The target was Protein LST7 from Saccharomyces cerevisiae, and the binder was an antibody Fv. The site on LST7 had two parts: a strand with neighbouring loops, and a loop leading into a helix, where hydrophobic side chains lay among charged ones. All structures were computed, and every statement about binding rests on a predicted score for the interface rather than a measurement.

Target sequence: MSSTVISLAHFCDKHGPRIISVTQSAEKGTLGEELLVPDYPTESYCESCLLQFPEESTRSMRCFIEDVPFITTQYSSIRYQLLNSIIKRAFSEETMIYDNMPFIFFDDLRGLNLVIGFKLYDENARGNERRYCFILTVDSRSHDDSMKMLSEHWNFIIGGFDKMIAYIKNIHKSEFLGKNKTVENNLETLNNNAFIGSYLRANKSKFGRNLVSLTDDKFLFVRIHKWNSFLLHTVMNENKLP

Starting design: VH: QITLKESGPTLVKPTQTLTLTCTFSGFSLLTSGVSVSWIRQPPGKALEWLALIYWDRSKYYNPSLKSRLTVTKDTSKNQVVLTMTNMDPVDTATYYCARLEDYTYFDYWGQGTLVTVSS VL: DIQMTQSPSSLSTSVGDRVTITCRASQGISSYLAWYQQKPGKAPKLLIYEASSLESGVASRFSGSGSGTDFTFTISSLQPEDVATYFCQQFYSYPRTFGQGTKLEIK

The two are predicted to dock like this:
Amino acid sequence: MSSTVISLAHFCDKHGPRIISVTQSAEKGTLGEELLVPDYPTESYCESCLLQFPEESTRSMRCFIEDVPFITTQYSSIRYQLLNSIIKRAFSEETMIYDNMPFIFFDDLRGLNLVIGFKLYDENARGNERRYCFILTVDSRSHDDSMKMLSEHWNFIIGGFDKMIAYIKNIHKSEFLGKNKTVENNLETLNNNAFIGSYLRANKSKFGRNLVSLTDDKFLFVRIHKWNSFLLHTVMNENKLP
Amino acid sequence: QITLKESGPTLVKPTQTLTLTCTFSGFSLLTSGVSVSWIRQPPGKALEWLALIYWDRSKYYNPSLKSRLTVTKDTSKNQVVLTMTNMDPVDTATYYCARLEDYTYFDYWGQGTLVTVSS
Amino acid sequence: DIQMTQSPSSLSTSVGDRVTITCRASQGISSYLAWYQQKPGKAPKLLIYEASSLESGVASRFSGSGSGTDFTFTISSLQPEDVATYFCQQFYSYPRTFGQGTKLEIK
């Protein structure tokens, strides 16, 4: 069986489409060490592109569910070029409207992909928005097998992505409102228009922020790893149900 | 069932080196964000975190005691070992090992072992 | 190091009463705080994580609140089995640090 992966990607103002994290499984009973990628050159990544765990030097995470290892990394050394092609296609799709509406695409090069896009406010970002998506990629040689797996798990996968996106949006909204309450009130009192917002943004650094910073949740990628590992494990087990 | 148990000497003389072993079951130190930590509690006093070791052999020590502490692991035996040098009567305490999950807090504790430092 | 200061250091009250214990961090720690119960001669037991989330299997009379530097732990209706010392612990940074504890007794 071809392996299935979940990716989180964004559209970086500086770098274009970039993968932030990939969650994938290794064979049951193994340690999955071949999926643990060597040291990352973090100096070459902007803050918004970086996978950031609570332990500063850590760029990968591994857990085990019923003896199956699940690994989250910034890159998939096995599938790097394929995944880059997938996210370029995903962010170029005119039908992606970043409102939690899923879409799928399939071709011989990229396999079957289920995409859900979402947006977060970031005053450091172009247009004050950061664009993200979660992608389930079914890497199978058979289109029929891939579509069968997706159709059997459609509601579960979409519901799972929706729950994580809602979590991210809720804690981002709480962080933004908590820090910007005084500024928002002053803008409404003095001048409630987009010009003041644009002026304030022009006076700041051009570096977009990491999801950890946008949510003020240093454990965010731990939560994403565990959730995506759970989603993948469930899909793998339900394909093997009696 | 997750369990941890401390073992080692209960009486140590001043200047000697203390070696404690934590033996655990029900989880693996191969999971990221999971550690076994050492925490001590002098009689009637607050808990003091000593050290931890993660799946990738990353180690963290309490800065006030760093020069005296060494933590190691044997993942295949589910054991973590604390070594503390130059023991002093003020180091008399109950020593616990505990599991830290997801880089956060201590969700499972051993029962503790009292170590008395006296001549 | 982040210092954790608890108040009060001891408390004596009646079964059924509401108990409130506070914990203050020497700097902002967001919501990265846990509360533990330690009965005499026993290891600590986790009750509350991330300031307000109840650990599985813990009675609903226990609760927590707060963020930043000021945190509160509450027992809505004290029970006899709640006689213990209660500790807060920050997990914002290393070293992990604990409050000095609040000894809870029944009159």

Residues are numbered sequentially along each chain, not by an antibody scheme, and binder residues are marked VH or VL. In the starting design, CDR-H1 lay along the target strand from Met61 to Phe64, and CDR-H2 reached target Leu36, Glu55 and Arg62. CDR-H3 and the VL loops gathered around target Phe219, with salt bridges to Arg223 and Lys226 on the target helix.

The first mutant combined VH Leu30Ser in CDR-H1 with VH Leu52Ser and VH Ser58Arg in CDR-H2, and was predicted to bind far worse than the start. VH Leu30 had rested against target Leu31 and Phe64, while the other two positions had no stable contact. The mutant could not be placed reliably on the target. Losing two leucines may have cost both interface packing and internal support, but no single mutation could be blamed. The start remained the working design.

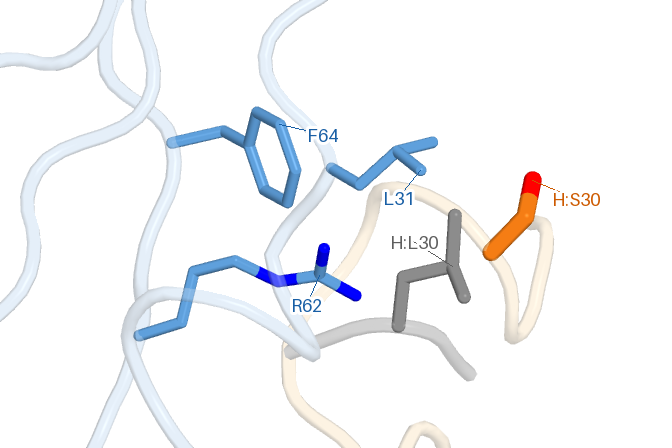
VH Leu30Ser near target Leu31, Arg62 and Phe64, with the old side chain in gray, the new one in orange and target residues in blue. Only one of the repeated predictions is pictured each time, with dashes for its possible hydrogen bonds; the text counts only contacts that most of the models share.

VL Glu50Trp, in CDR-L2, left the design about as likely to bind, by the model. The glutamate had formed a salt bridge with target Arg223, whereas the tryptophan lay against that arginine and target Phe219. Elsewhere, some contacts formed while CDR-H3 lost others with target Phe219, Val222 and Lys226. Gains and losses apparently cancelled, and the mutation was not kept.

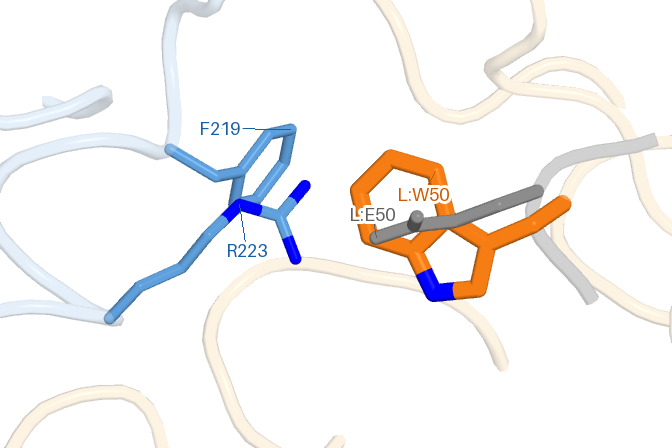
VL Glu50Trp with target Phe219 and Arg223.

The CDR-H3 mutant VH Glu101Gln was level with the working design by the score. The neutral amide gave up a salt bridge with target Lys226 and only grazed that residue. VH Asp102 still paired with the same lysine, which may have made the lost bridge dispensable. The glutamate was retained.

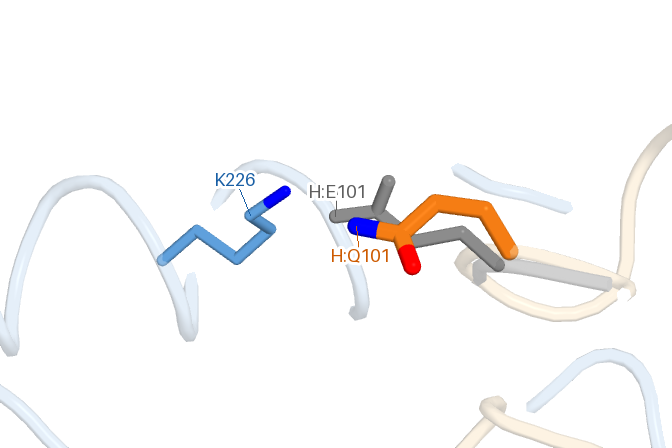
VH Glu101Gln with target Lys226.

Pairing VH Ser37Gly in CDR-H1 with VH Leu52Ser made the design far less likely to bind, by the model. Neither original residue had a consistent target contact, and the mutant had no dependable binding geometry. Smaller side chains here may have weakened the support beneath the loops. VH Leu52Ser was shared with the first mutant, which made it a suspect, although it was not tested alone. Both mutations were discarded.

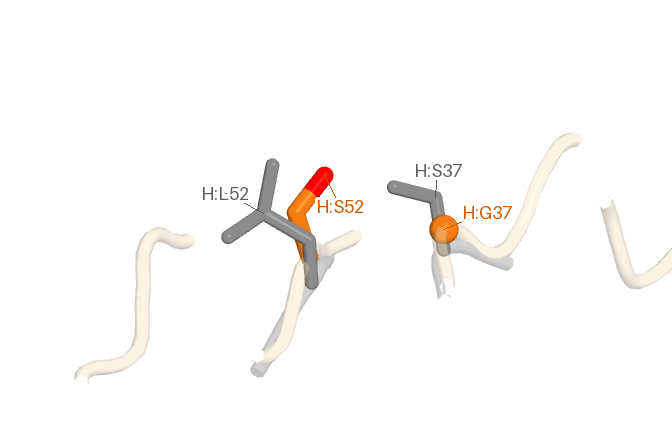
VH Ser37Gly and VH Leu52Ser, with the old binder laid onto the new pose and no target residue near enough to draw.

VH Ser58Lys, in CDR-H2, was predicted to bind better. The serine had made no lasting contact, but the lysine hydrogen-bonded to target Ser57 and Thr58. Its long, flexible side chain probably carried a donor across a gap that serine could not span, and positive charge should suit a target loop that also holds Glu55 and Glu56. This mutant became the working design.

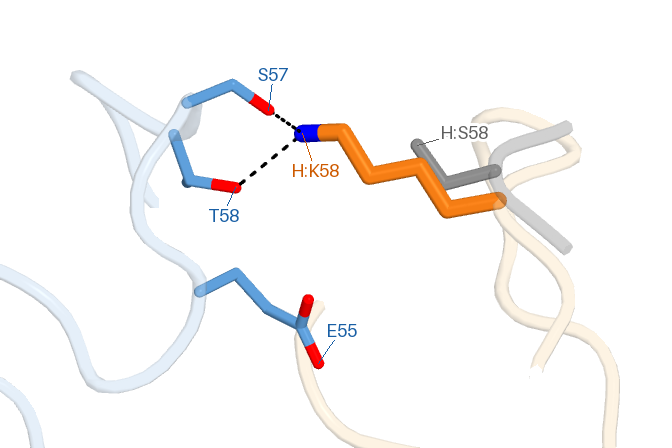
VH Ser58Lys with target Glu55, Ser57 and Thr58.

A mutant carrying VH Leu30Ser, VH Asp56Glu and VH Lys58Arg was inferior by the score. VH Ser30 kept the backbone hydrogen bond to target Arg62 but lost the packing against target Phe64. VH Arg58 exchanged the lysine's hydrogen bonds for one to the backbone of target Glu55 and a salt bridge with target Glu56. The new VH Glu56 also came close to that target glutamate, bringing like charges together. Lost packing, repulsion or the rearranged loop contacts could each have outweighed the new bridge, and none of the mutations was kept.

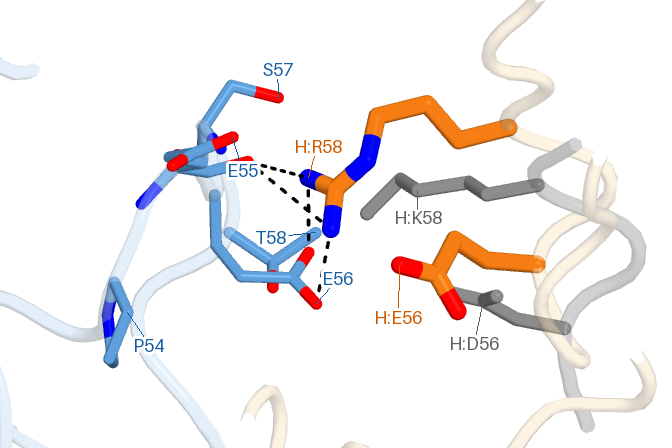
VH Lys58Arg and VH Asp56Glu beside the target loop from Pro54 to Thr58.

With VL Tyr32Arg alone, in CDR-L1, the design was predicted to bind far worse. The tyrosine had packed against target Lys218 and Phe219 and hydrogen-bonded to the backbone of that lysine. No trustworthy complex emerged with arginine. It probably could not replace the aromatic ring, and its charge may have been unwelcome near target Lys218 and Arg223. The tyrosine stayed.

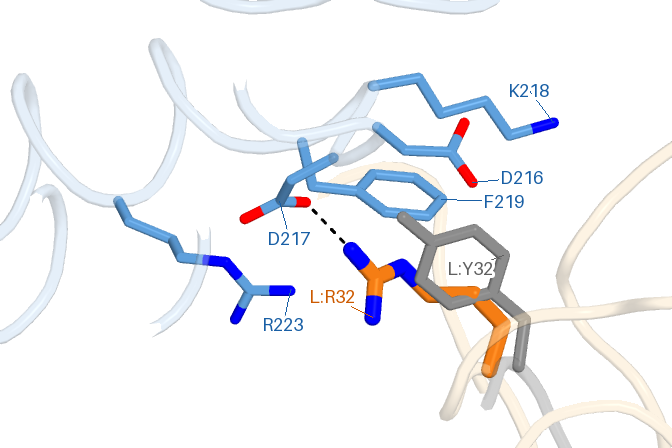
VL Tyr32Arg with target Asp216, Asp217, Lys218, Phe219 and Arg223.

In the same loop, VL Ser30Asn was predicted to bind about equally well. The serine had only brushed target Asp216, while the longer asparagine hydrogen-bonded to both its side chain and its backbone. However, VH Lys58 lost its bond to target Ser57 and VH Tyr60 its packing against target Glu55, which may have offset the gain. The working design was unchanged.

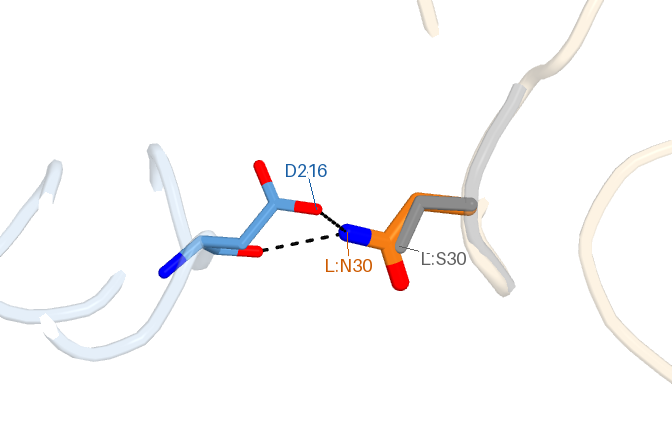
VL Ser30Asn with target Asp216.

VL Ser30Asn was then combined with VH Asp56Tyr and VH Arg57Asp in CDR-H2, and this mutant was superior by the score. VH Tyr56 packed against target Thr58, where the aspartate had made no stable contact, and VL Asn30 again bonded to target Asp216. VH position 57 had no steady partner before or after, and VH Lys58 lost its bond to target Ser57. Because the VL mutation had been neutral alone, one or both VH mutations probably contributed. All three were carried into the working design.

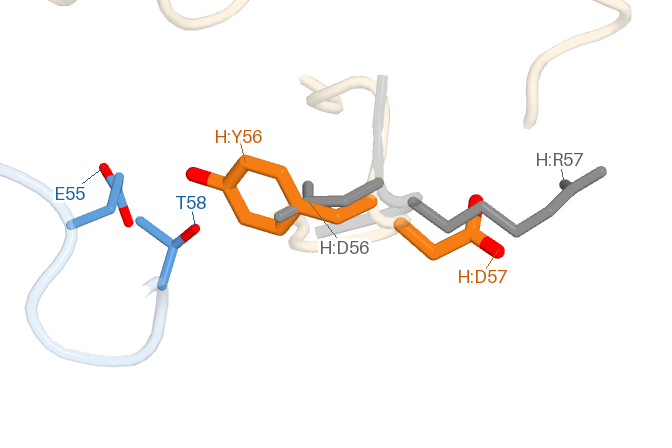
VH Asp56Tyr and VH Arg57Asp with target Glu55 and Thr58.

VH Tyr56Ile together with VL Tyr32Arg was far inferior by the score. The VH tyrosine had touched target Thr58, and the VL tyrosine had engaged the target loop from Asp216 to Phe219. The mutant's placement was too uncertain for its contacts to be interpreted. VL Tyr32Arg had already caused a large drop alone and could account for this one, leaving the effect of the isoleucine unknown. Neither was kept.

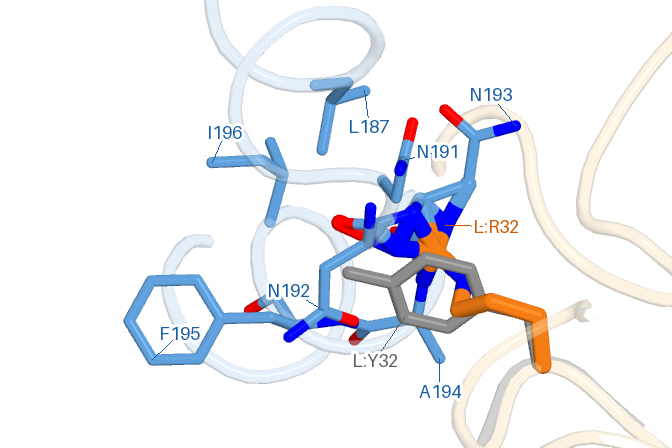
VL Tyr32Arg, with the old binder laid onto the new pose, beside target Leu187 and Asn191 to Ile196.

VH Tyr61Asn, in CDR-H2, made the design neither more nor less likely to bind, by the model. Neither side chain engaged the target consistently, which fitted the tolerance of so different a residue. New packing elsewhere, of VH Lys58 against target Glu55 and VL Tyr92 against target Lys218, brought no evident benefit, and the mutation was dropped.

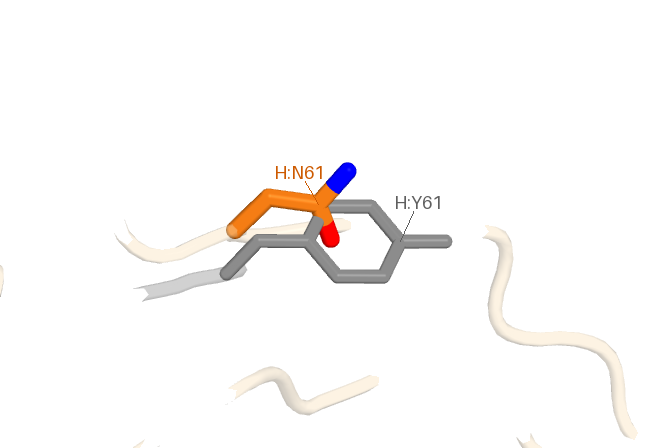
VH Tyr61Asn, with no target residue close enough to be shown.

The double mutant VH Leu30Arg and VH Glu101Gln was comparable to the working design by the score. The arginine preserved the backbone bond to target Arg62 and packed against target Phe64 and Leu31, suggesting that its long aliphatic stem could stand in for leucine. The glutamine again gave up the salt bridge with target Lys226. The pair was not adopted.

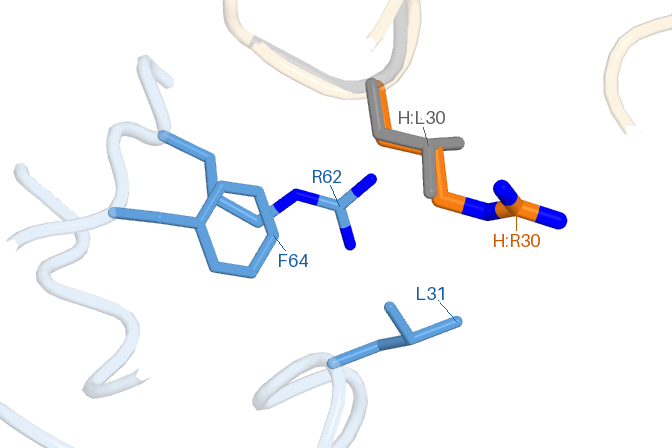
VH Leu30Arg with target Leu31, Arg62 and Phe64.

VH Tyr56Glu with VH Lys59Thr, both in CDR-H2, was predicted to bind much as the working design did. The tyrosine's packing against target Thr58 gave way to glancing contact with target Thr58 and Ser60, and VH position 59 had no regular contact in either form. VH Lys58 gained a salt bridge with target Glu55 and hydrogen bonds to target Ser57, while VL Tyr32 lost its bond to target Asp217. These changes seemed to balance, and the mutant was set aside.

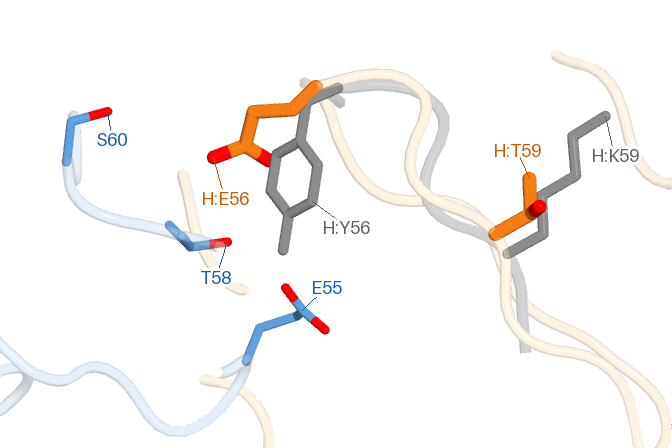
VH Tyr56Glu and VH Lys59Thr with target Glu55, Thr58 and Ser60.

VH Tyr56Glu on its own was slightly more likely to bind, by the model. The glutamate hydrogen-bonded to target Thr58 in place of the tyrosine's packing, and a carboxylate is a good acceptor for a threonine hydroxyl. The margin may have been small because VH Tyr103 lost contact with target Phe219 and VL Tyr32 its bond to target Asp217. Glutamate had not made this bond alongside VH Arg58 or VH Thr59, so its value appeared to depend on its neighbours. The mutant became the working design.

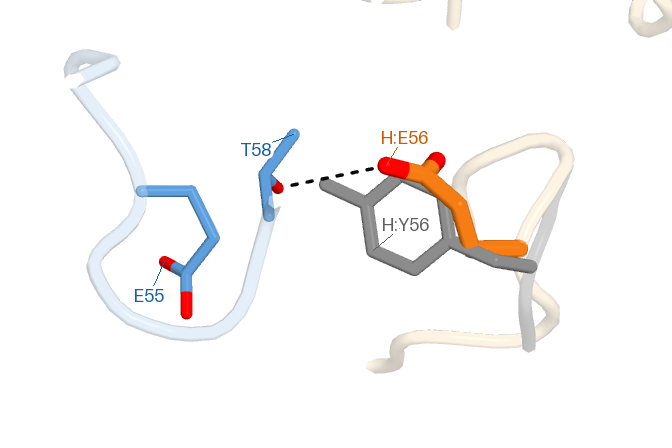
VH Tyr56Glu with target Glu55 and Thr58.

Combining VH Leu30Arg with VL Tyr94Trp, in CDR-L3, gave a design predicted to bind worse. The arginine kept the leucine's contacts and added a salt bridge with target Asp67. The tryptophan replaced a tyrosine with no stable contact and only skimmed target Glu55. Some hydrogen bonds formed elsewhere, but VH Trp55 lost its packing against target Leu36, as did VH Tyr103 against target Met61. Since the arginine had been tolerated in another combination, the bulkier tryptophan was the likelier cause, though it was not isolated. Both were rejected.

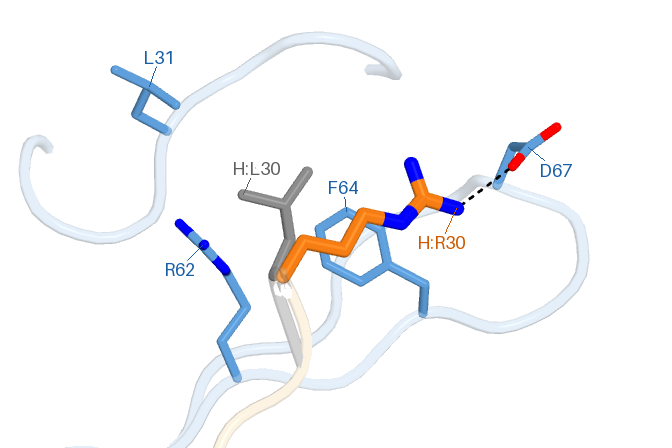
VH Leu30Arg with target Leu31, Arg62, Phe64 and Asp67.

The best design overall differed from the start by VH Asp56Glu, VH Arg57Asp, VH Ser58Lys and VL Ser30Asn. It was predicted to bind far better than the start, and its interface was modelled with confidence.

Final design: VH: QITLKESGPTLVKPTQTLTLTCTFSGFSLLTSGVSVSWIRQPPGKALEWLALIYWEDKKYYNPSLKSRLTVTKDTSKNQVVLTMTNMDPVDTATYYCARLEDYTYFDYWGQGTLVTVSS VL: DIQMTQSPSSLSTSVGDRVTITCRASQGINSYLAWYQQKPGKAPKLLIYEASSLESGVASRFSGSGSGTDFTFTISSLQPEDVATYFCQQFYSYPRTFGQGTKLEIK

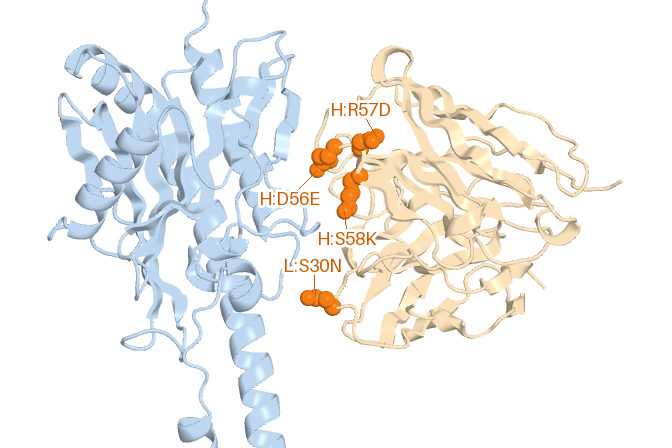
The whole final complex, with the target in pale blue, the binder in pale orange and side chains that differ from the start as orange spheres.

Against LST7, the predictions favored keeping target Phe219 enclosed by VL Tyr32, VL Phe91 and VH Thr104, with the clearest evidence for the tyrosine. Acidic VH Asp102 and VL Glu50 met the basic target helix, although tryptophan was tolerated at the latter position. Along the target strand, the best design kept backbone hydrogen bonds from VH Leu30 and VH Ser32, aromatic packing from VH Trp55 and VH Tyr103, and a side chain at VH position 30 long enough to reach target Phe64.

The predicted gains centred on the polar target loop from Glu55 to Thr58. They favored lysine at VH position 58, which finally joined VH Tyr60 on target Glu55, and a residue at VH position 56 able to reach target Thr58, with glutamate narrowly ahead of tyrosine. VL Asn30 added bonds to target Asp216 but gave no gain alone. The predictions argued against arginine at VL position 32 and, less certainly because they were tested only in combinations, against serine at VH positions 30 and 52, glycine at VH position 37, arginine at VH position 58 and tryptophan at VL position 94.